# Exploring substitutions in a minibinder against a Tyzzerella polyketide cyclase

Our target is a polyketide cyclase from Tyzzerella sp. An114, or possibly one domain of it: MEKCMSSRICHIFNFNLKDVWNVITDIKSCDWRSDTLHIQITEGGKGFIEYYKNGNVNIFKILEKNKYRYYKLKIINKNFKGIWEGSFYPLKNNRTQIVFSKKIYVEKPIKRFLAKHLWNIRNLQIQYIKDVERRLMEMKCHE

We start from this 68-residue minibinder: MSKKSKEALEELMEFFKNNPEPARELEKLIKEEMKDDDDDDDDDSDDGIEEIAEEILETAIQFFTQGR

This is the structural model for those sequences.
Amino acid sequence: MEKCMSSRICHIFNFNLKDVWNVITDIKSCDWRSDTLHIQITEGGKGFIEYYKNGNVNIFKILEKNKYRYYKLKIINKNFKGIWEGSFYPLKNNRTQIVFSKKIYVEKPIKRFLAKHLWNIRNLQIQYIKDVERRLMEMKCHE
Amino acid sequence: MSKKSKEALEELMEFFKNNPEPARELEKLIKEEMKDDDDDDDDDSDDGIEEIAEEILETAIQFFTQGR
């Protein structure tokens, strides 16, 4: 469907599954995020809102949360709707493989055209993964 | 203008400078969107273009929003 864009990225963290899961699913802190100003917990913990430093906002609803295995979020934004998915796999030597998938639906034709040509979702996924890596390193150094 | 808005605008201008075929397609999409406005209003063309330009700029800011 031309209204839908998707991006899938695989990455290996040199950290155990529990730590990787806890960082990615922690909605109570955001000081480790390079882009996020504030997180507001909504619907008694079934949702949350990320307020970004550039003034943009993403509304999230937690669709599935299977501890240490799978995390699925609905994304609502003024420019698009989407699905964020994260799958988590333990590897040998205290490593963790993740598979992040983002599926974006843009309804308005001009916004969809601009997104198709200019929106590098994969590069932004890489930047998020770098934030997670930095947080994991910080936690390890303070042990 | 914020640093993020300036970056988005510069990236947008660079893209269309280097890519004339997408620029032509964007012009077509803008004309299609302006047809949905009332044709009987003689003085709305500038307001319609300004609204579309604002939509384009706001959308371009999305491209620098990292998120998850």

Consider the site in two parts. The binder's three helices meet a largely hydrophobic stretch of the target, from Ile110 to Trp119. The end of helix 3 and the tail beyond it reach a mixed polar and aromatic region, including target Asn56, Glu50, Trp84 and Tyr128.

Every structure and binding outcome here comes from computation rather than experiment. Each design is built on, and compared with, the best so far, which we call the parent sequence.

## Q62L

We begin in helix 3 with leucine for Gln62, which hydrogen-bonds to target Asn56, Asn77 and Asn79 and rests against Phe80 and Trp119. This design is expected to be a much weaker binder. It has no reliable placement on the target, probably because leucine's side chain cannot make the amide's hydrogen bonds.

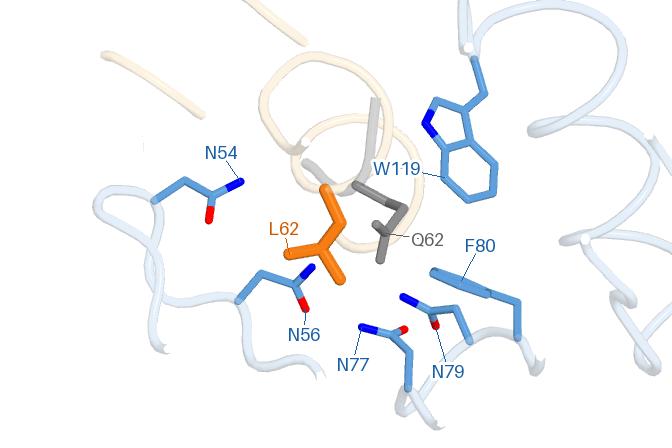
Q62L, with the old side chain gray, the new one orange, and target residues including Asn56, Asn77 and Asn79 blue. Only one of the repeated predictions is pictured each time, with dashes for its possible hydrogen bonds; the text goes by what most predictions agree on, which may be fewer bonds.

## E11W and L12I

In helix 1, Glu11, which has no steady partner, becomes tryptophan, and Leu12, which touches target Leu118, becomes isoleucine. We expect a stronger binder, and this becomes the parent sequence. Both new residues meet Leu118, and elsewhere binder Glu58 gains a salt bridge to target Lys111. Fuller burial of Leu118 may help, though we cannot separate the two substitutions.

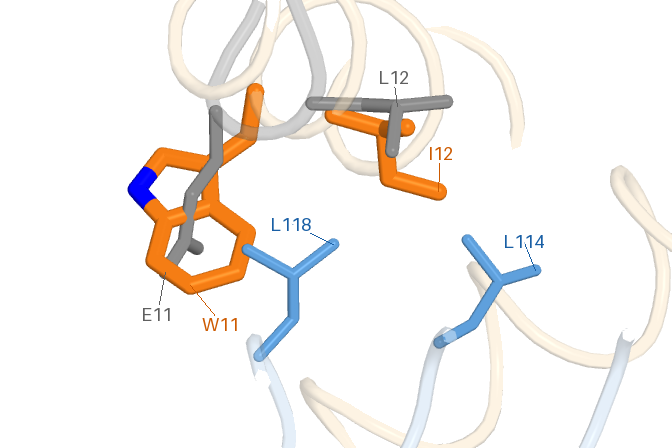
E11W and L12I beside target Leu114 and Leu118.

## E58W and T65V

Tryptophan now replaces Glu58, which pairs with target Lys78 and Lys111, while valine replaces Thr65, which hydrogen-bonds to target Asn54 and Asn56. A far weaker binder is expected. No dependable complex emerges. Both substitutions remove polar groups that had partners, so either could be responsible.

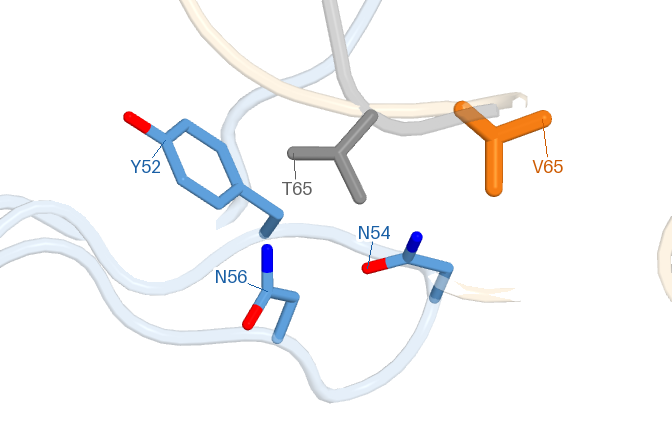
T65V with target Tyr52, Asn54 and Asn56.

## M1D

At the binder's N-terminus, Met1 makes no lasting contact and becomes aspartate. The design is expected to bind about as well as the parent sequence, which we keep. Asp1 only grazes target Asn54, suggesting that this position contributes little.

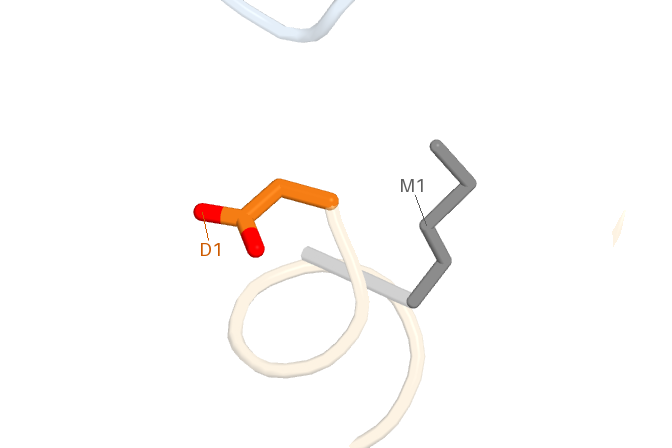
M1D, with no target residue near enough to draw.

## Q66M and R68W

Turn to the tail. Gln66, hydrogen-bonded to target Ser34 and Asp131, becomes methionine. Arg68, which forms a salt bridge with target Glu50 amid Phe48, Phe60, Trp84 and Tyr128, becomes tryptophan. The result is expected to be a weaker binder. The binder shifts, with Trp68 still finding aromatic neighbors but Met66 scarcely reaching the target. Hydrophobic packing apparently does not repay the lost polar bonds.

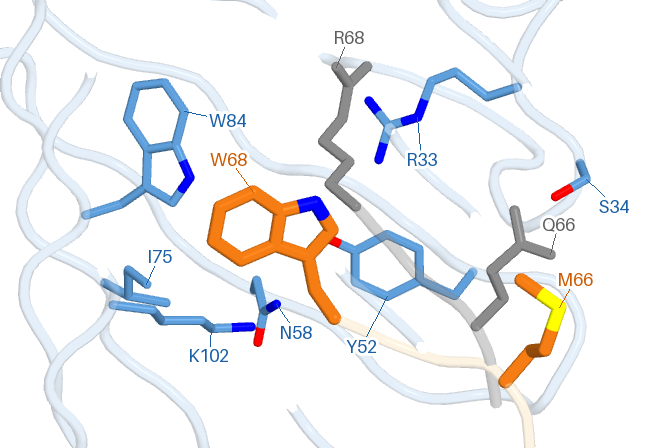
Q66M and R68W near target Ser34, Tyr52 and Trp84, with the old binder laid onto the new pose.

## E55W and E58H

Two helix 3 glutamates change: Glu55, against target Lys111, to tryptophan, and Glu58, bridging target Lys78 and Lys111, to histidine. We expect a much weaker binder. Its position is uncertain, plausibly because two negative charges have been removed from beside a positive patch.

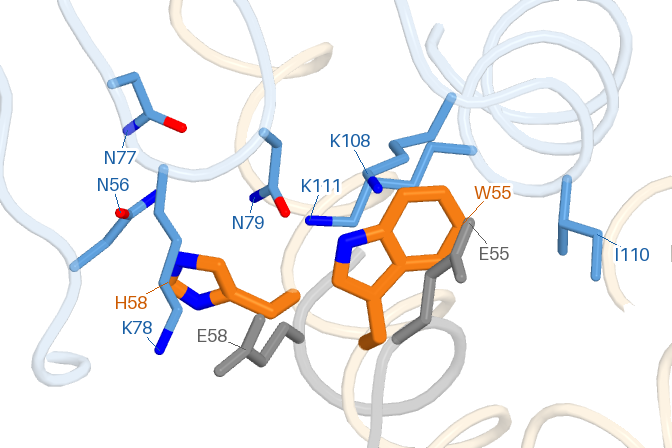
E55W and E58H laid onto the earlier pose, near target Lys78, Lys108 and Lys111.

## E58Q and F64Y

Here Glu58, the partner of those two lysines, becomes glutamine, and Phe64, which brushes target Asn54, becomes tyrosine. This pair is expected to make a weaker binder. Gln58 holds no steady contact, and Tyr64 only skims target Leu118. Glutamine keeps glutamate's shape without its charge, so the charge likely matters, though Tyr64 may share the cost.

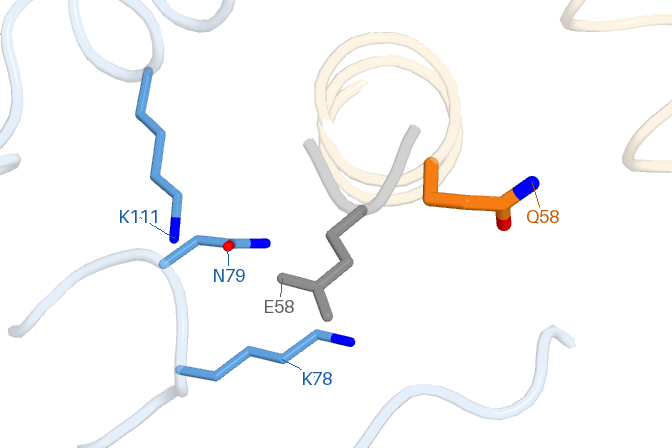
E58Q with target Lys78, Asn79 and Lys111.

## E25R

In helix 2, Glu25 lies against target Phe113, and arginine reverses its charge. The design is expected to be a stronger binder, so we carry it forward. Arg25 touches the same ring, and the contacts do not explain the gain. A cation–π attraction, between a positive group and an aromatic face, is one possibility.

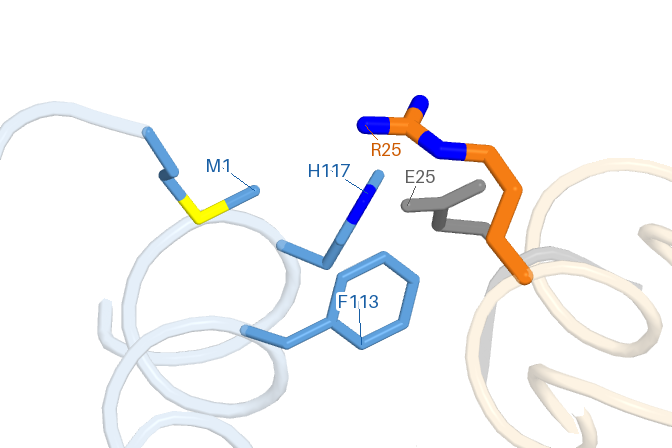
E25R near target Met1, Phe113 and His117.

## P22L and E55H

Next, leucine replaces Pro22, which touches target His117, and histidine replaces Glu55, beside target Lys111. The expectation is a far weaker binder. Leu22 adds contact with target Phe113, but His55 hardly reaches Lys111, and binder Glu58 loses its salt bridge to that lysine. Disturbing this charged cluster may outweigh the added packing.

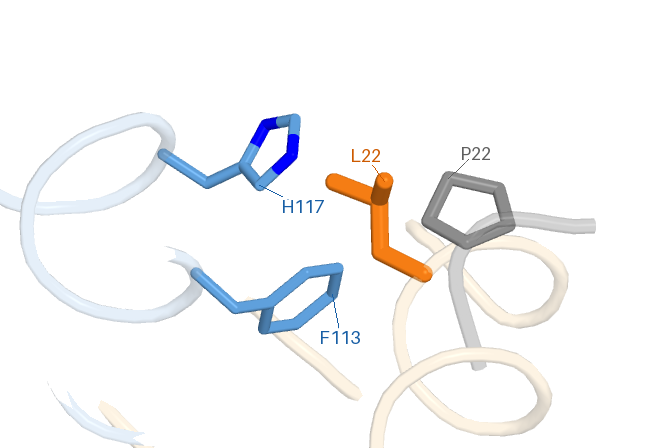
P22L beside target Phe113 and His117.

## R25A

Now Arg25, resting on target Phe113, is trimmed to alanine. This alone is expected to give a much weaker binder. No convincing bound arrangement appears. Glutamate and arginine both reach the ring, so side-chain length probably matters here.

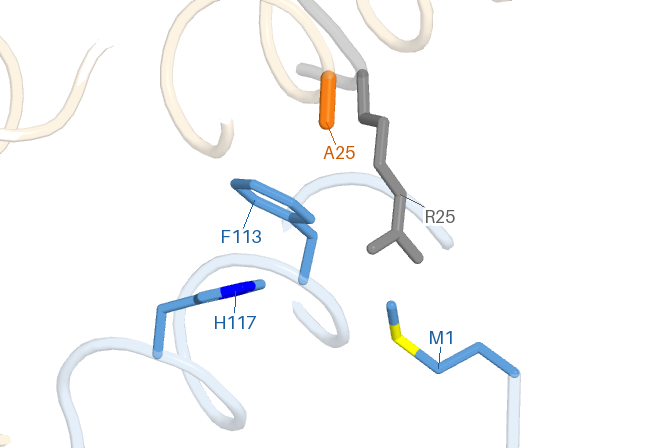
R25A near target Met1, Phe113 and His117.

## T59E

Thr59, in helix 3, nestles against target Lys111 and Leu114 and becomes glutamate. We expect a far weaker binder. The complex cannot be modelled with confidence. Despite the nearby lysine, a longer, charged side chain probably fits poorly beside the leucine.

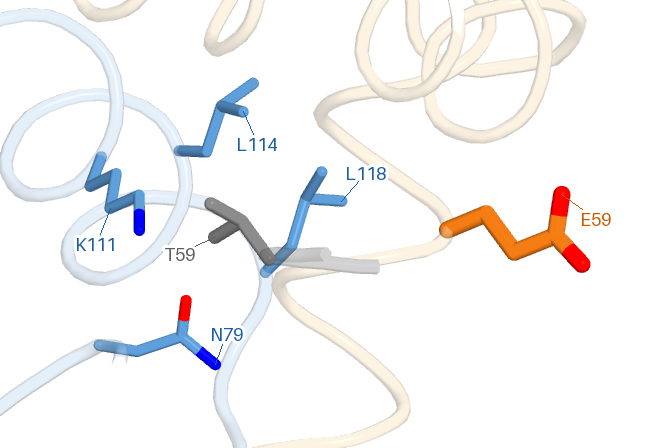
T59E laid onto the earlier pose, among target Asn79, Lys111, Leu114 and Leu118.

## F63L and R68L

Leucine replaces both Phe63, which touches target Leu114, Ala115, Leu118 and Trp119, and Arg68, the partner of target Glu50. The design is expected to be a much weaker binder. Leu63 keeps only Leu118 and Trp119. Leu68 stays among the aromatics but loses the salt bridge and the hydrogen bonds to target Ile24 and Tyr128. Both shorter side chains may contribute to the decline.

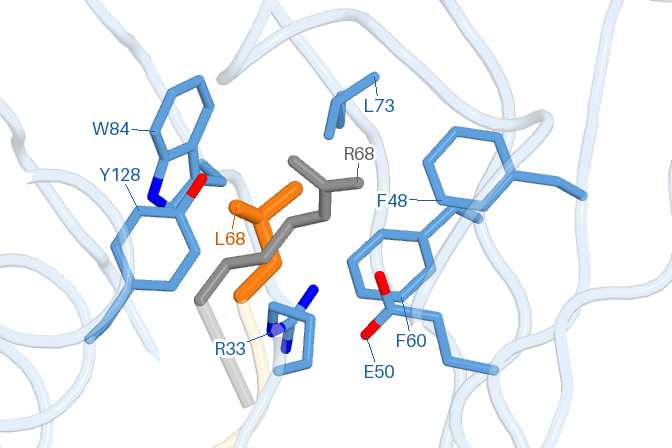
R68L among target Glu50, Phe60, Leu73, Trp84 and Tyr128.

## L29D and Q66E

Leu29, against target Phe113, becomes aspartate, and Gln66, bonded to target Ser34 and Asp131, becomes glutamate. A much weaker binder is expected. Without a trustworthy pose, we can only suggest causes: one new charge would face a hydrophobic ring, and the other would sit near target Asp35 and Asp131.

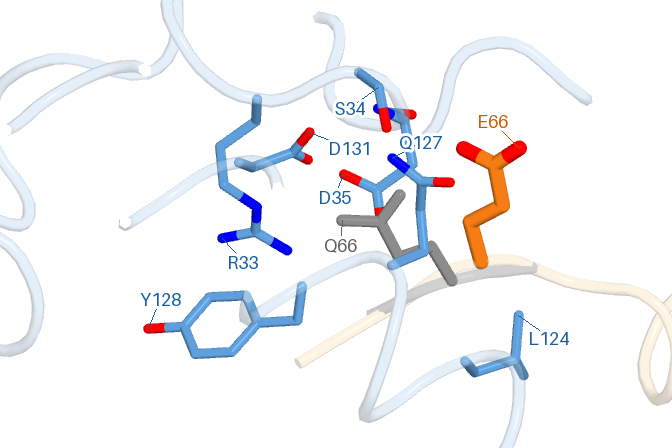
Q66E with target Ser34, Asp35 and Asp131.

## L26F and D36K

In helix 2, phenylalanine replaces Leu26, which touches target Phe113 and Leu114, and lysine replaces Asp36, which has no steady contact. This design is expected to be a stronger binder and becomes the parent sequence. Phe26 keeps both neighbors and adds target Ile110, while binder Leu29 gains target Pro109 and Ile110. Broader packing is a likely reason, although Lys36, still without a partner, could act through its charge.

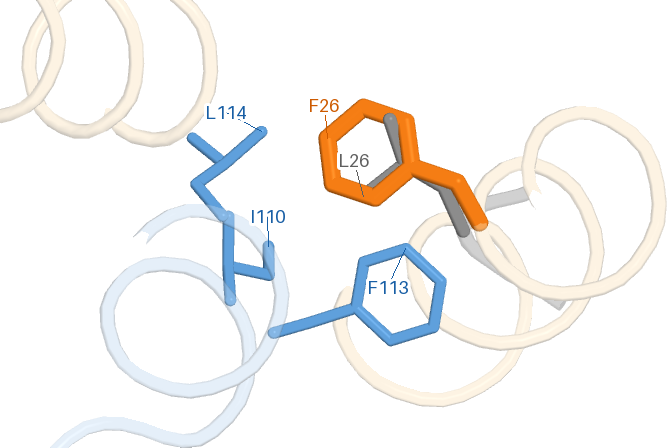
L26F against target Ile110, Phe113 and Leu114.

## I12L and E55D

Ile12, on target Leu118, returns to leucine, and Glu55, on target Lys111, shortens to aspartate. Together they are expected to yield a far weaker binder. Yet Leu12 retains its contact, and Asp55 even forms a salt bridge with Lys111. The cost may lie elsewhere, since binder Phe16 loses target Leu114 and binder Arg25 loses target Phe113.

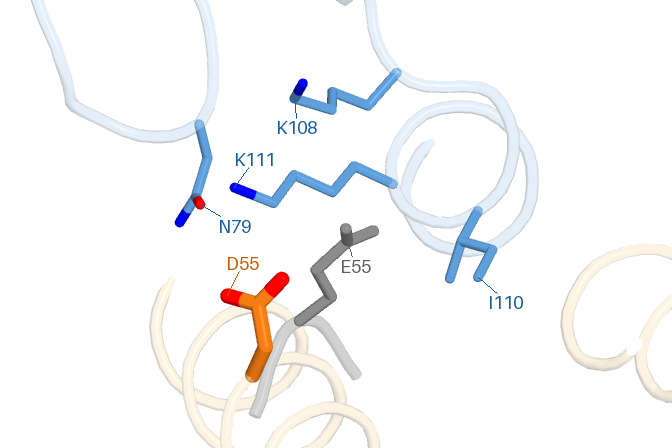
E55D near target Lys108, Ile110 and Lys111.

## S2P and W11R

Ser2, with no regular target partner, becomes proline, and Trp11, against target Leu118, becomes arginine. We expect a weaker binder. Neither new residue holds a contact. That fits a useful packing role for tryptophan, though an effect of the proline remains possible.

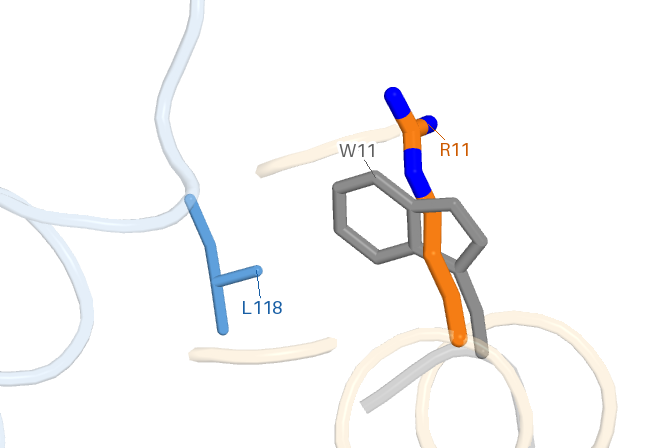
W11R beside target Leu118.

## T65G and R68Q

Back in the tail, glycine replaces Thr65, bonded to target Asn54 and Asn56, and glutamine replaces Arg68, paired with target Glu50. The result is expected to be a much weaker binder. It finds no reliable pose. Lost hydrogen bonds, a lost charge and a more flexible tail could all contribute.

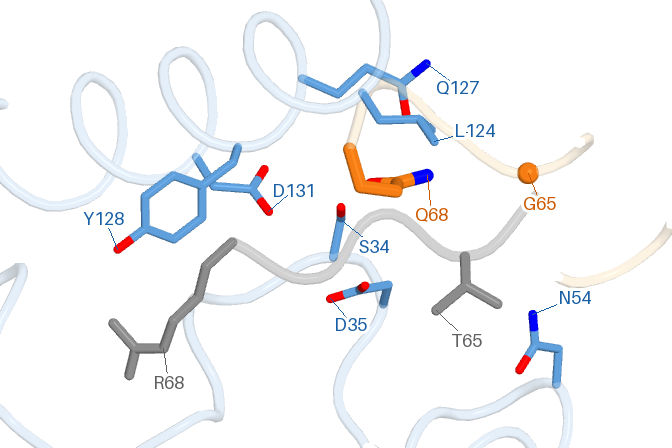
T65G and R68Q laid onto the earlier pose, near target Asp35, Asn54 and Tyr128.

## L29Y and R68W

Leu29, which covers target Pro109, Ile110 and Phe113, becomes tyrosine, while Arg68, in the target's aromatic pocket, becomes tryptophan. Here the expectation is a far weaker binder. Its placement is unresolved. Tryptophan cannot form the salt bridge to target Glu50, and tyrosine may crowd a surface that leucine already fits.

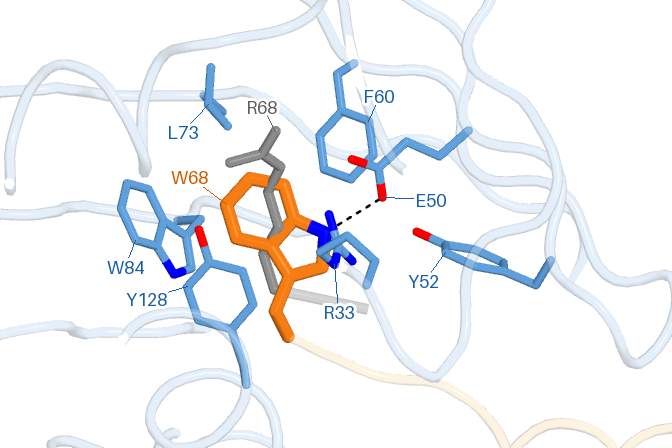
R68W among target Glu50, Tyr52, Phe60 and Trp84.

## F26A and R68H

Alanine replaces Phe26, which spans target Ile110, Phe113 and Leu114, and histidine replaces Arg68, opposite target Glu50. This design is expected to be a much weaker binder. No well-defined complex results. Alanine probably leaves a gap in the packing, while histidine is shorter than arginine and mostly uncharged.

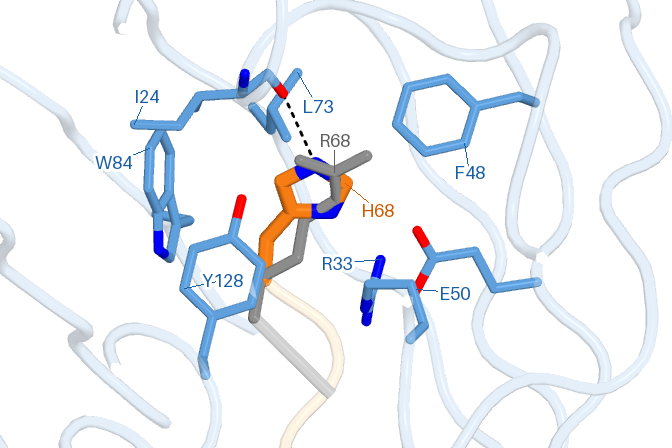
R68H with target Ile24, Glu50, Trp84 and Tyr128.

## E11W, L12I, E25R, L26F and D36K together

The best design overall carries these five substitutions: MSKKSKEALEWIMEFFKNNPEPARRFEKLIKEEMKKDDDDDDDDSDDGIEEIAEEILETAIQFFTQGR

It is expected to be a much stronger binder than the starting design, and its interface is predicted with confidence.

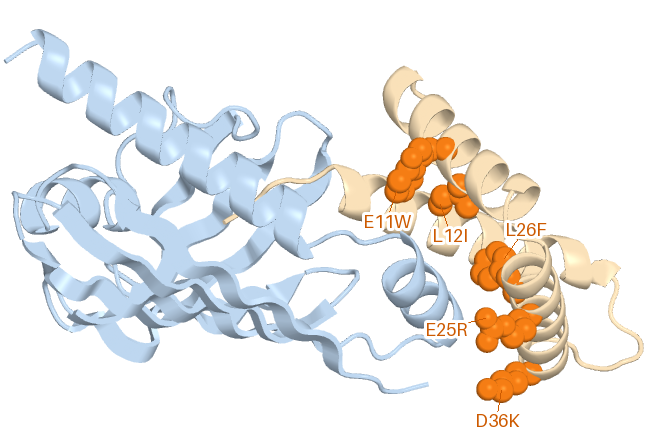
The final complex, with the target pale blue, the binder pale orange, and side chains that differ from the start as orange spheres.

So what does this target want? Along its stretch from Pro109 to Trp119, the predictions favor generous hydrophobic cover. Binder Trp11 and Ile12 lie on target Leu118, binder Phe26 and Leu29 cover target Ile110 and Phe113, and binder Phe63 reaches from target Leu114 to Trp119. Binder position 25 appears to need a long side chain, with arginine the best of those tried.

Elsewhere, the predictions favor closely matched polar groups. On the binder, that means glutamates at 55 and 58 facing the target's lysines, a compact threonine at 59, and Gln62 and Thr65 bonding to the target's asparagines. The tail fares best with neutral Gln66 beside the target's aspartates, and with Arg68, which combines aromatic packing with a salt bridge to target Glu50.

The clearest things to avoid, each tested alone, are leucine at binder position 62, glutamate at 59 and alanine at 25. Every design that replaces binder Glu55, Glu58, Thr65, Gln66 or Arg68 is also predicted to bind more weakly, although those substitutions always come in pairs, so their individual costs are uncertain. On the whole, the predictions favor keeping this polar network intact while extending the packing of helices 1 and 2.